# Side-chain preferences of a minibinder against a DUF2147 domain protein

The target is a DUF2147 domain-containing protein from Rhodobacterales, and the sequence used here may represent a single domain of it.

Target sequence: MTRFAVISAIWMAAPGALQAEAILGTWLTGPDNKSQVAHMRIKRCGPAICGTVLRAFDKSGQPVTTPNVGKQVIWDVTPDGQGVYRGKVLLPLYKTVVDGMFDVSGDRLTLKGCLGPVCKSQSWTRVE

The site is built mostly from strands. A hairpin runs from Leu111 to Gln122 and turns at Gly116 and Pro117. Beside it lies the segment from Val89 to Val97, which includes a short helical turn ending at Tyr94. A loop carrying Asp32, Asn33 and Lys34 adds a polar surface.

Starting binder sequence: SKAKEEFYKLFDMYVKLMKELEANPNSPAAEEIKKKIKMYYKMMADHLKKHGLYGKVEFEFFI

Computed backbone of the complex, before any changes:
């Protein structure tokens, strides 16, 4: 007459519940050349991560409709270690695709990308 | 400036070629288009360096 069913501690590290990615959530983009900003929703899309423009705002903070609202402009995003992510970014003005690098640190995200030899970065802040 | 205007002419050609390749990646012309893309990349990079235009020209991520 002895003690305890032995419960395997192996199950304390359940898979699936631990796959949070820092890039997931809603981000406020940096401004464009018209001082417009947007909410970018970053979510899982099958085995990868994608981004969709939810809504846009003018420099006064008023909602504005652009052709890009509702459009998935980021896809095939995967982790590259240490809060860095890489994926495809549609540049709607040019209707072409570039490789994007997303450096996530807490509530900040820096998007870097190059169109030819011209490179740019833009800082985003977490909304949700 | 005239140097920026010249750069944007090269830039427009580069973008046009990128879009053509993206639209028809398996076209019989795809390898020649890739060669032209590399050529315009180099011409743009050389132009930026010659005229000190790094940080003076840009593109937009989203609109």
């Amino acid at each position: 007459m002895t003690r305890f069913a032995v419960i395997s501690a192996i199950w304390m590290a359940a898979p699936g519940a631990l796959q949070a990615e820092a890039i997931l959530g809603t981000w406020l983009t940096g401004p464009d050349n018209k001082s417009q900003v947007a909410h970018m929703r970053i979510k899982r899309c099958g085995p990868a991560i994608c981004g969709t423009v939810l809504r846009a705002f003018d420099k006064s903070g008023q909602p504005v409709t652009t052709p890009n609202v509702g459009k998935q402009v980021i896809w095939d995003v995967t982790p590259d270690g240490q809060g860095v992510y890489r994926g495809k970014v549609l540049l709607p003005l040019y209707k072409t695709v570039v490789d994007g690098m997303f450096d996530v640190s807490g509530d900040r995200l820096t998007l870097k990308g190059c169109l030819g030899p011209v490179c740019k970065s833009q800082s985003w802040t977490r909304v949700e | 400036s005239k140097a920026k205007e010249e750069f944007y002419k090269l830039f427009d050609m580069y973008v046009k070629l990128m879009k053509e390749l993206e639209a028809n990646p398996n076209s019989p012309a795809a390898e020649e288009i890739k060669k032209k893309i590399k050529m315009y990349y180099k011409m743009m990079a050389d132009h930026l360096k010659k005229h000190g235009l790094y940080g003076k020209v840009e593109f937009e991520f989203f609109i």

The binder has 63 residues and meets the target with two helices and a C-terminal loop. Each candidate carries one mutation and is compared with the reference, meaning the best design up to that point. All structures and binding effects described here are computed and would need to be confirmed by experiment.

## Helix contacts at Lys95 and the hairpin turn

Applied to the starting design, K19Q is predicted to favor binding. Lys19, in the binder's first helix, lies against target Lys95 and Thr96. Gln19 keeps the Lys95 contact and forms a hydrogen bond to the backbone of target Tyr94, while binder Val15 shifts from target Leu115 to Tyr94. One plausible reason for the gain is that a positive charge no longer sits beside a target lysine. This candidate becomes the reference.

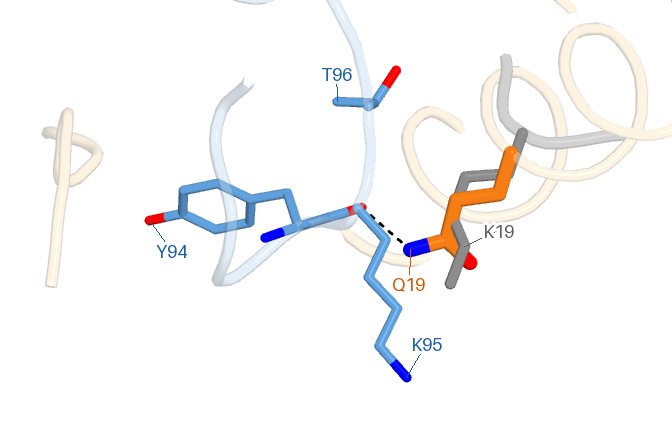
K19Q beside target Tyr94, Lys95 and Thr96, with the old side chain in gray, the new one in orange and target residues in blue. In every panel, a dashed line is a polar contact in that particular model; a bond that most other predictions lack is treated as absent in the text.

With Y41M in the binder, predicted binding to the target goes down. Tyr41, in the second helix, rests on target Gly116 and Pro117, and methionine reaches the same two residues. The contacts alone therefore do not explain the loss, although a flat aromatic ring may cover a glycine–proline turn better than a flexible chain does. Tyr41 is retained.

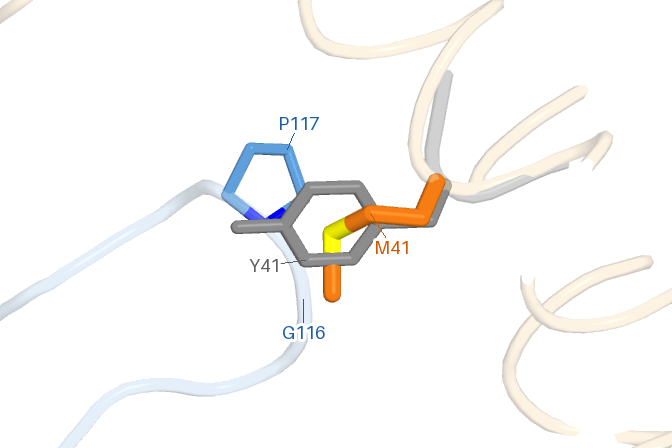
Y41M with target Gly116 and Pro117.

## The C-terminal loop around target Lys120

If F61Y were made, binding would probably be about the same. Phe61, in the binder's C-terminal loop, lies across both hairpin strands, touching target Leu111 to Gly113 and Lys120 to Gln122. Tyrosine stays against Leu111, Lys120 and Gln122, reaches Leu91, and hydrogen-bonds to the backbone of Gly113 and Lys120. Either ring seems to suit this surface, and the new bonds may only repay the cost of taking polar groups out of water. The reference keeps Phe61.

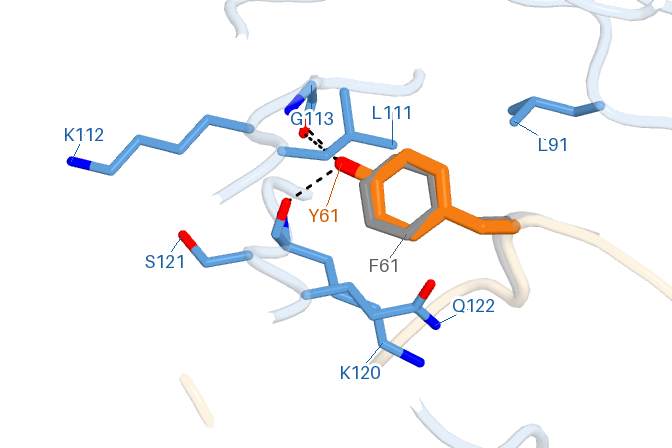
F61Y among target Leu91, Leu111, Gly113, Lys120 and Gln122.

When E60S is applied, binding is expected to weaken. Binder Glu60 leans on target Asp32 and Asn33, forms a salt bridge with Lys120, and bonds through its backbone to Tyr94. Serine preserves only the backbone bond, and neighboring Phe59 of the binder loses its own backbone hydrogen bond to Lys120. Serine is probably too short to fill this space, but several interactions disappear together and this candidate cannot separate them. The mutation is dropped.

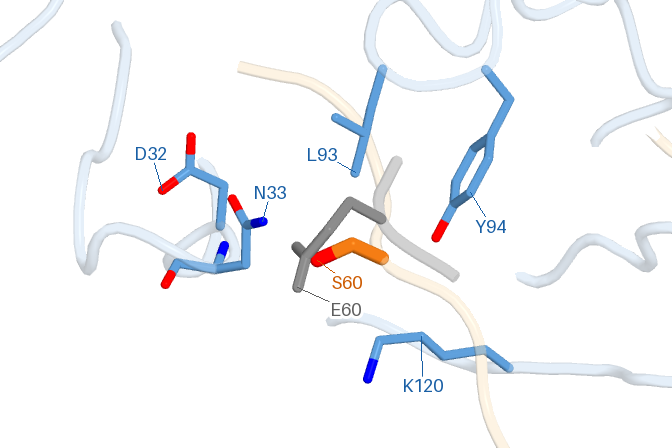
E60S with target Asp32, Asn33, Tyr94 and Lys120.

The E60Y variant is predicted to bind the target about as well as the reference. As with serine, the salt bridge and the backbone bond from binder Phe59 to target Lys120 are lost. Tyrosine, however, still reaches target Asp32 and Asn33. The comparison suggests that contact with this loop matters more at position 60 than a negative charge does. Glu60 stays.

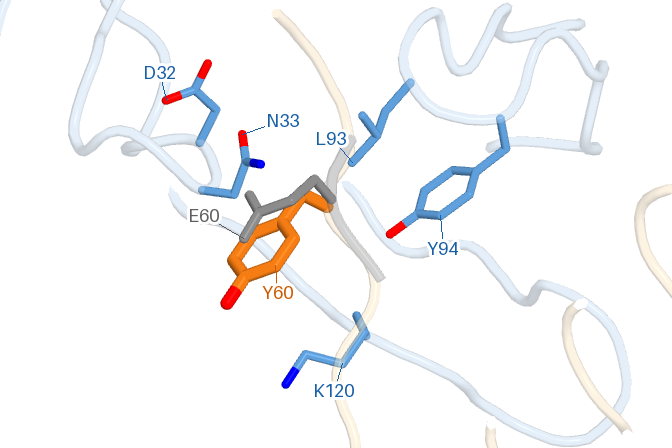
E60Y with target Asp32, Asn33, Tyr94 and Lys120.

## The two helices, from target Pro117 to Val97

When L48H is introduced into the reference, predicted binding declines sharply. Leu48, in the second helix, sits against target Pro117. The histidine variant cannot be placed on the target with confidence, so its contacts are unknown. A polar, rigid imidazole may be a poor substitute for leucine against the nonpolar proline ring. Leu48 is kept.

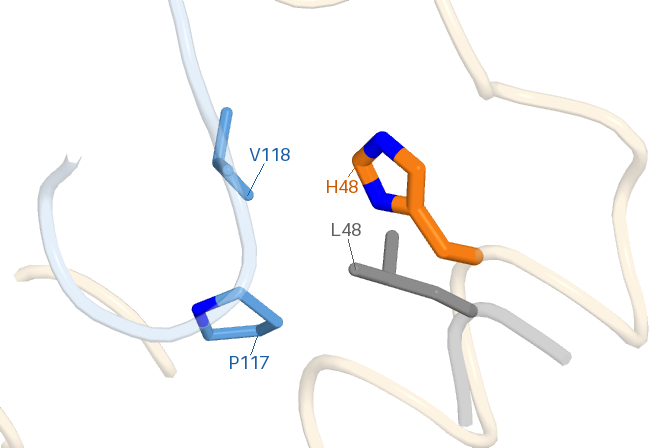
L48H near target Pro117 and Val118.

Applied to the reference, Q19W is predicted to disfavor binding. Tryptophan still touches target Lys95 but lacks the hydrogen bond that glutamine makes to the Tyr94 backbone. Its much larger side chain gains no new partner, which suggests that bulk is poorly accommodated at this point on the first helix. The reference is unchanged.

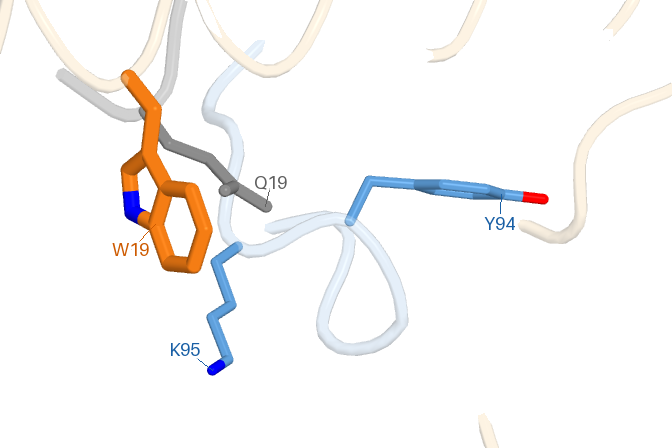
Q19W beside target Tyr94 and Lys95.

With E22L in the binder, modelled binding goes up. Glu22, near the end of the first helix, contacts target Thr96 and Val97 and hydrogen-bonds to Thr96 and the Val97 backbone. Leucine makes neither bond and simply rests against Val97. A carboxylate is costly to strip of water, and its hydrogen bonds may not cover that cost here, whereas leucine can approach a valine without such a penalty. The reference now carries K19Q/E22L.

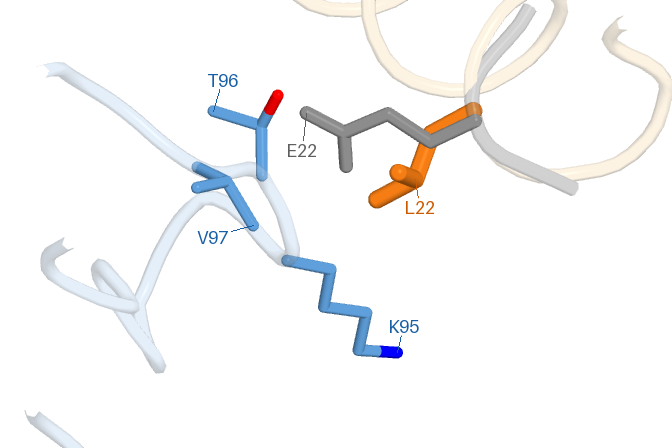
E22L alongside target Lys95, Thr96 and Val97.

If M18L were made, binding would probably be little affected. Met18, in the first helix, only grazes target Thr96 and Val97, and leucine is similarly marginal near Thr96 and Leu115. Binder Leu22 loses its contact with target Val97, as does binder Ala45 with target Pro117. The lack of a clear penalty hints that E22L owes more to removing the glutamate than to that particular leucine contact. Met18 remains.

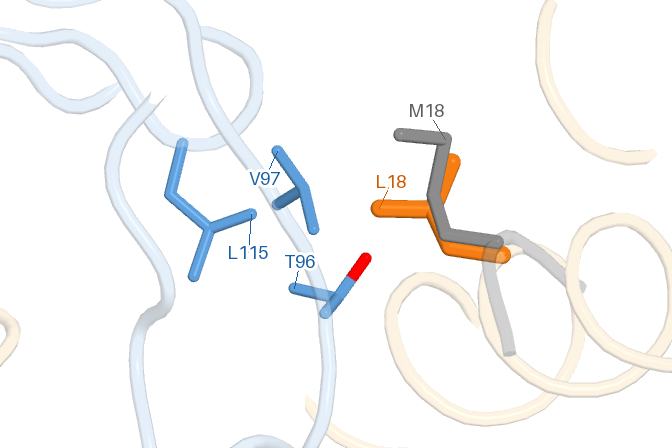
M18L near target Thr96, Val97 and Leu115.

When L48V is applied, the interaction with the target is expected to weaken. Valine is nonpolar but shorter than leucine, and it holds no stable contact with Pro117 or any other target residue. Binder Val57 also parts from target Val118, and binder Leu22 from target Val97. Together with the histidine result, this suggests that position 48 needs both nonpolar character and sufficient reach. The mutation is not carried forward.

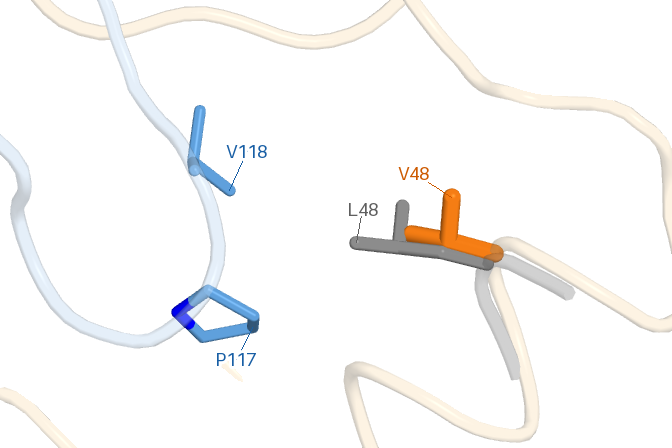
L48V near target Pro117 and Val118.

The M13E variant has about the same predicted binding as the reference. Position 13 lies in the first helix, and neither methionine nor glutamate makes a lasting contact with the target. Even a change from nonpolar to charged is tolerated, presumably because it falls outside the interface. The reference keeps Met13.

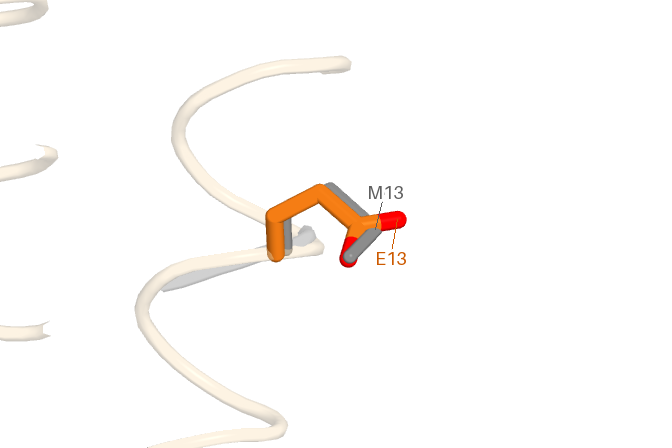
M13E on the binder, with no target residue close enough to be drawn.

## The binder's C-terminal residues

When I63Q is introduced into the reference, computed binding improves. Ile63, the binder's terminal residue, touches target Gln36 in the reference. Glutamine instead hydrogen-bonds to target Asn33 and lies against Lys34, while the backbone of binder Phe62 gains a hydrogen bond to target Asn68. An amide, which can both donate and accept hydrogen bonds, appears to match this polar loop better than a hydrocarbon side chain. The reference becomes K19Q/E22L/I63Q.

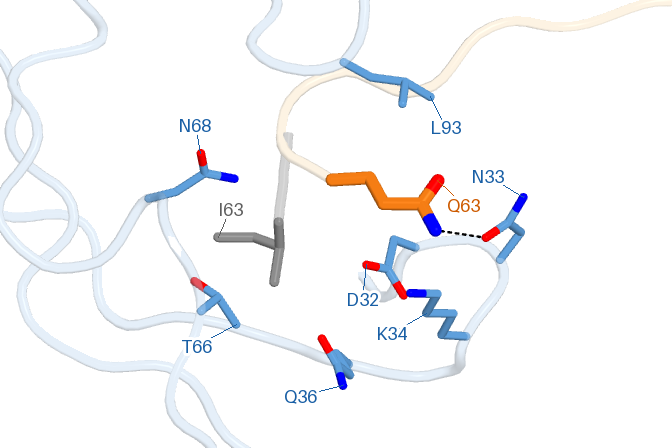
I63Q among target Asn33, Lys34, Gln36 and Asn68.

Applied to this reference, F61L is predicted to disfavor binding strongly. Leucine keeps the contacts with target Leu111, Gly113, Lys120 and Ser121 but does not reach Gln122. Its neighbors in the binder are also disturbed: Phe59 loses its contact with target Leu91 and its backbone bond to Lys120, and Glu60 loses its hydrogen bond to the Asn33 backbone. The ring at position 61 may therefore both cover the strands and help hold the loop in place. Phe61 is retained.

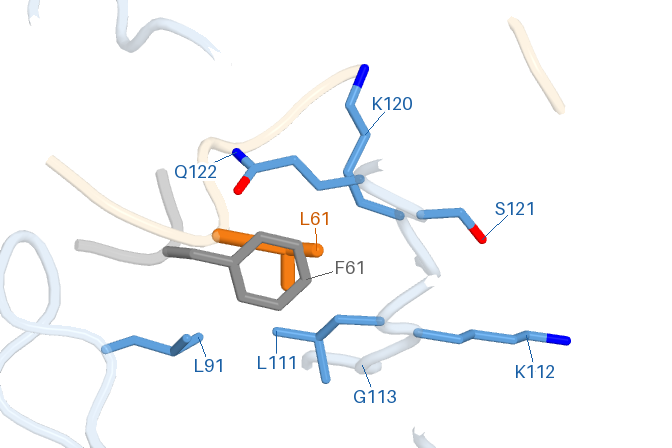
F61L with target Leu111, Gly113, Lys120, Ser121 and Gln122.

With F61T in the binder, predicted binding goes down. Threonine gives up the hairpin contacts of phenylalanine, bonding instead to the backbone of target Pro31 and touching Asp32 and Leu93. The binder loop rearranges, so that Glu60 replaces Phe59 as the backbone partner of target Lys120. The contacts do not make clear why this costs less than leucine does, but the three substitutions together point to a preference for an aromatic ring. The reference stands.

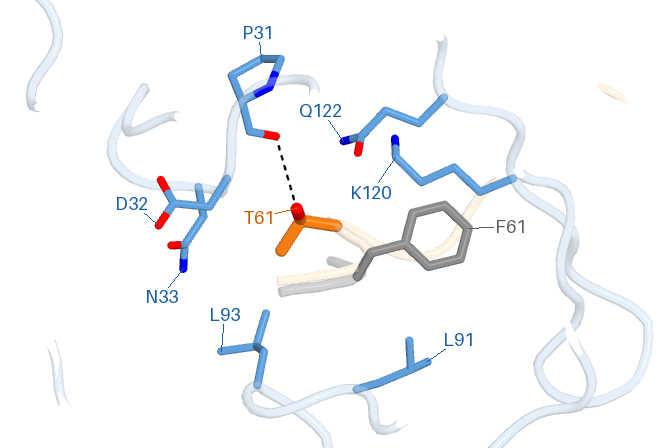
F61T with target Pro31, Asp32, Leu93, Lys120 and Gln122.

## Contacts around target Tyr94 and Val118

If Q19A were made, binding would probably be largely unchanged. Alanine keeps the contact with target Lys95 and loses the hydrogen bond to the Tyr94 backbone, while binder Val15 and Leu22 pick up contacts with target Leu115 and Thr96, respectively. The hydrogen bond thus appears dispensable. The simplest reading of lysine, glutamine, tryptophan and alanine is that position 19 prefers a side chain that is neither positive nor very large. Gln19 stays in the reference.

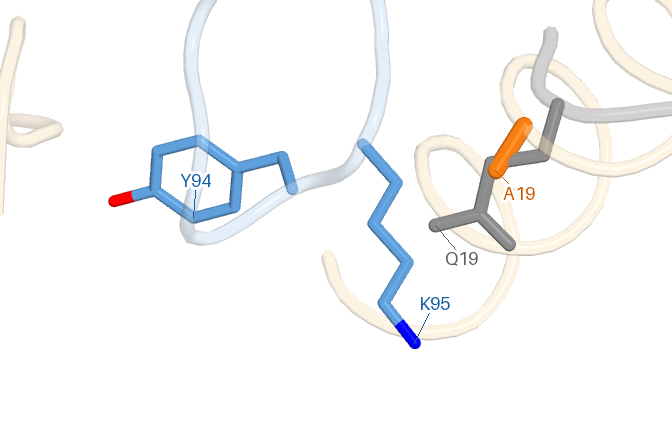
Q19A beside target Tyr94 and Lys95.

When E58D is applied, binding is expected to persist at about the same level. Glu58, in the binder loop, only brushes target Tyr94, Val118 and Lys120. Aspartate forms a salt bridge with Lys120, but binder Glu60 loses its bridge to the same lysine. One ion pair replaces another, which may explain the absence of a net effect. Glu58 is kept.

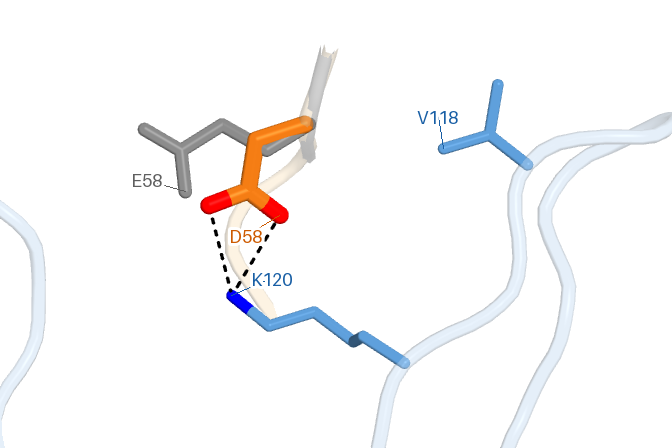
E58D with target Val118 and Lys120.

The F11L variant is modelled as binding about as well as the reference. Phe11, in the first helix, touches target Tyr94 and Leu115, whereas leucine reaches only Leu115. Binder Val15 gains a contact with Leu115, possibly in compensation, and the salt bridge from binder Glu60 to target Lys120 is lost. A smaller nonpolar side chain seems adequate here, but it offers no advantage and is not adopted.

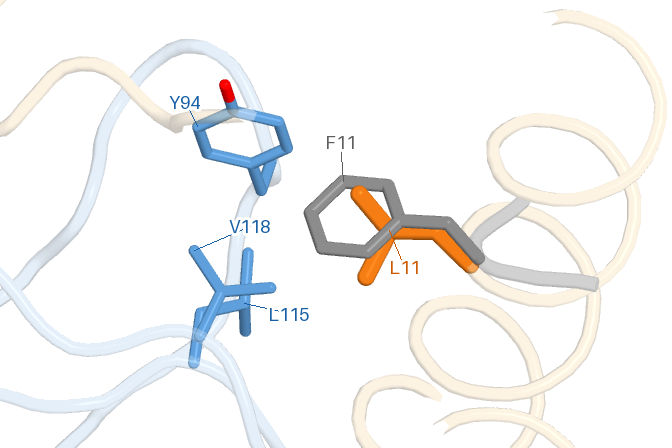
F11L near target Tyr94, Leu115 and Val118.

When F59L is introduced into the reference, predicted binding declines. Phe59, in the binder loop, spans two parts of the target, with Leu91 and Tyr94 on one side and the hairpin residues Cys114, Leu115, Val118, Cys119 and Lys120 on the other. Leucine keeps all of these except Leu91 and preserves the backbone bond to Lys120. Next to it, binder Glu60 loses both its Asp32 contact and its salt bridge. The larger ring probably fills this mostly nonpolar space more completely, and Phe59 is retained.

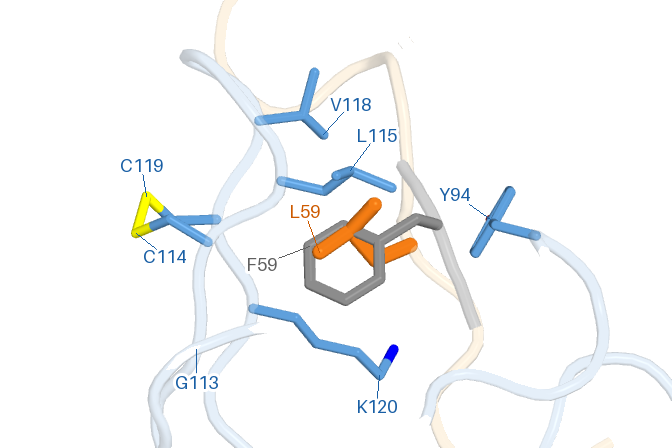
F59L among target Tyr94, Cys114, Leu115, Val118, Cys119 and Lys120.

## The interface as a whole

The best design in the series is K19Q/E22L/I63Q. It is predicted to bind far better than the starting design, and its interface is modelled with confidence.

Final binder sequence: SKAKEEFYKLFDMYVKLMQELLANPNSPAAEEIKKKIKMYYKMMADHLKKHGLYGKVEFEFFQ

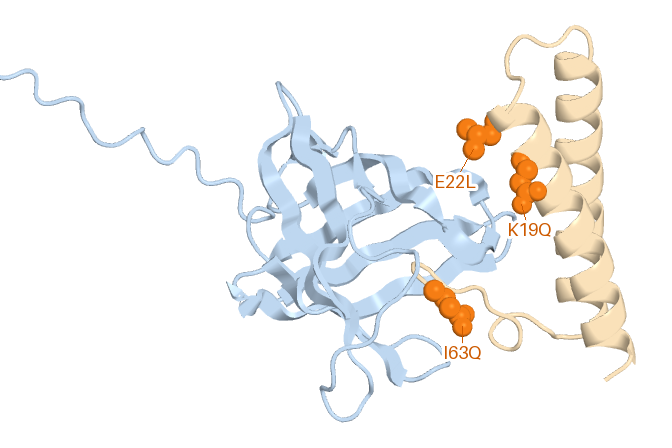
The whole final complex, with the target in pale blue, the binder in pale orange and the side chains that differ from the start as orange spheres.

The predictions favor a binder whose C-terminal loop lays aromatic side chains on the target's strands: phenylalanine at position 59, and phenylalanine or tyrosine at 61. Binder Phe62 sits among target Met40, Val73, Ile74, Val89, Leu111 and Trp124, although no candidate tests its contribution. Position 60 does best with a side chain long enough to reach target Asp32 and Asn33, and position 63 with a polar one such as glutamine.

On the second helix, the predictions favor Tyr41 and Leu48 against the turn at target Pro117. On the first, they favor an uncharged residue of small or moderate size at 19 and leucine over glutamate at 22, while positions 11, 13 and 18, like 58 in the loop, tolerate the substitutions tried.

The changes to avoid are loss of the ring at 41, 59 or especially 61, a shorter or polar residue at 48, a very short one at 60, and positive charge or great bulk at 19. An added hydrogen bond or salt bridge does not by itself promise better predicted binding, which in this series appears to depend more on matching each side chain's size and polarity to the surface it faces.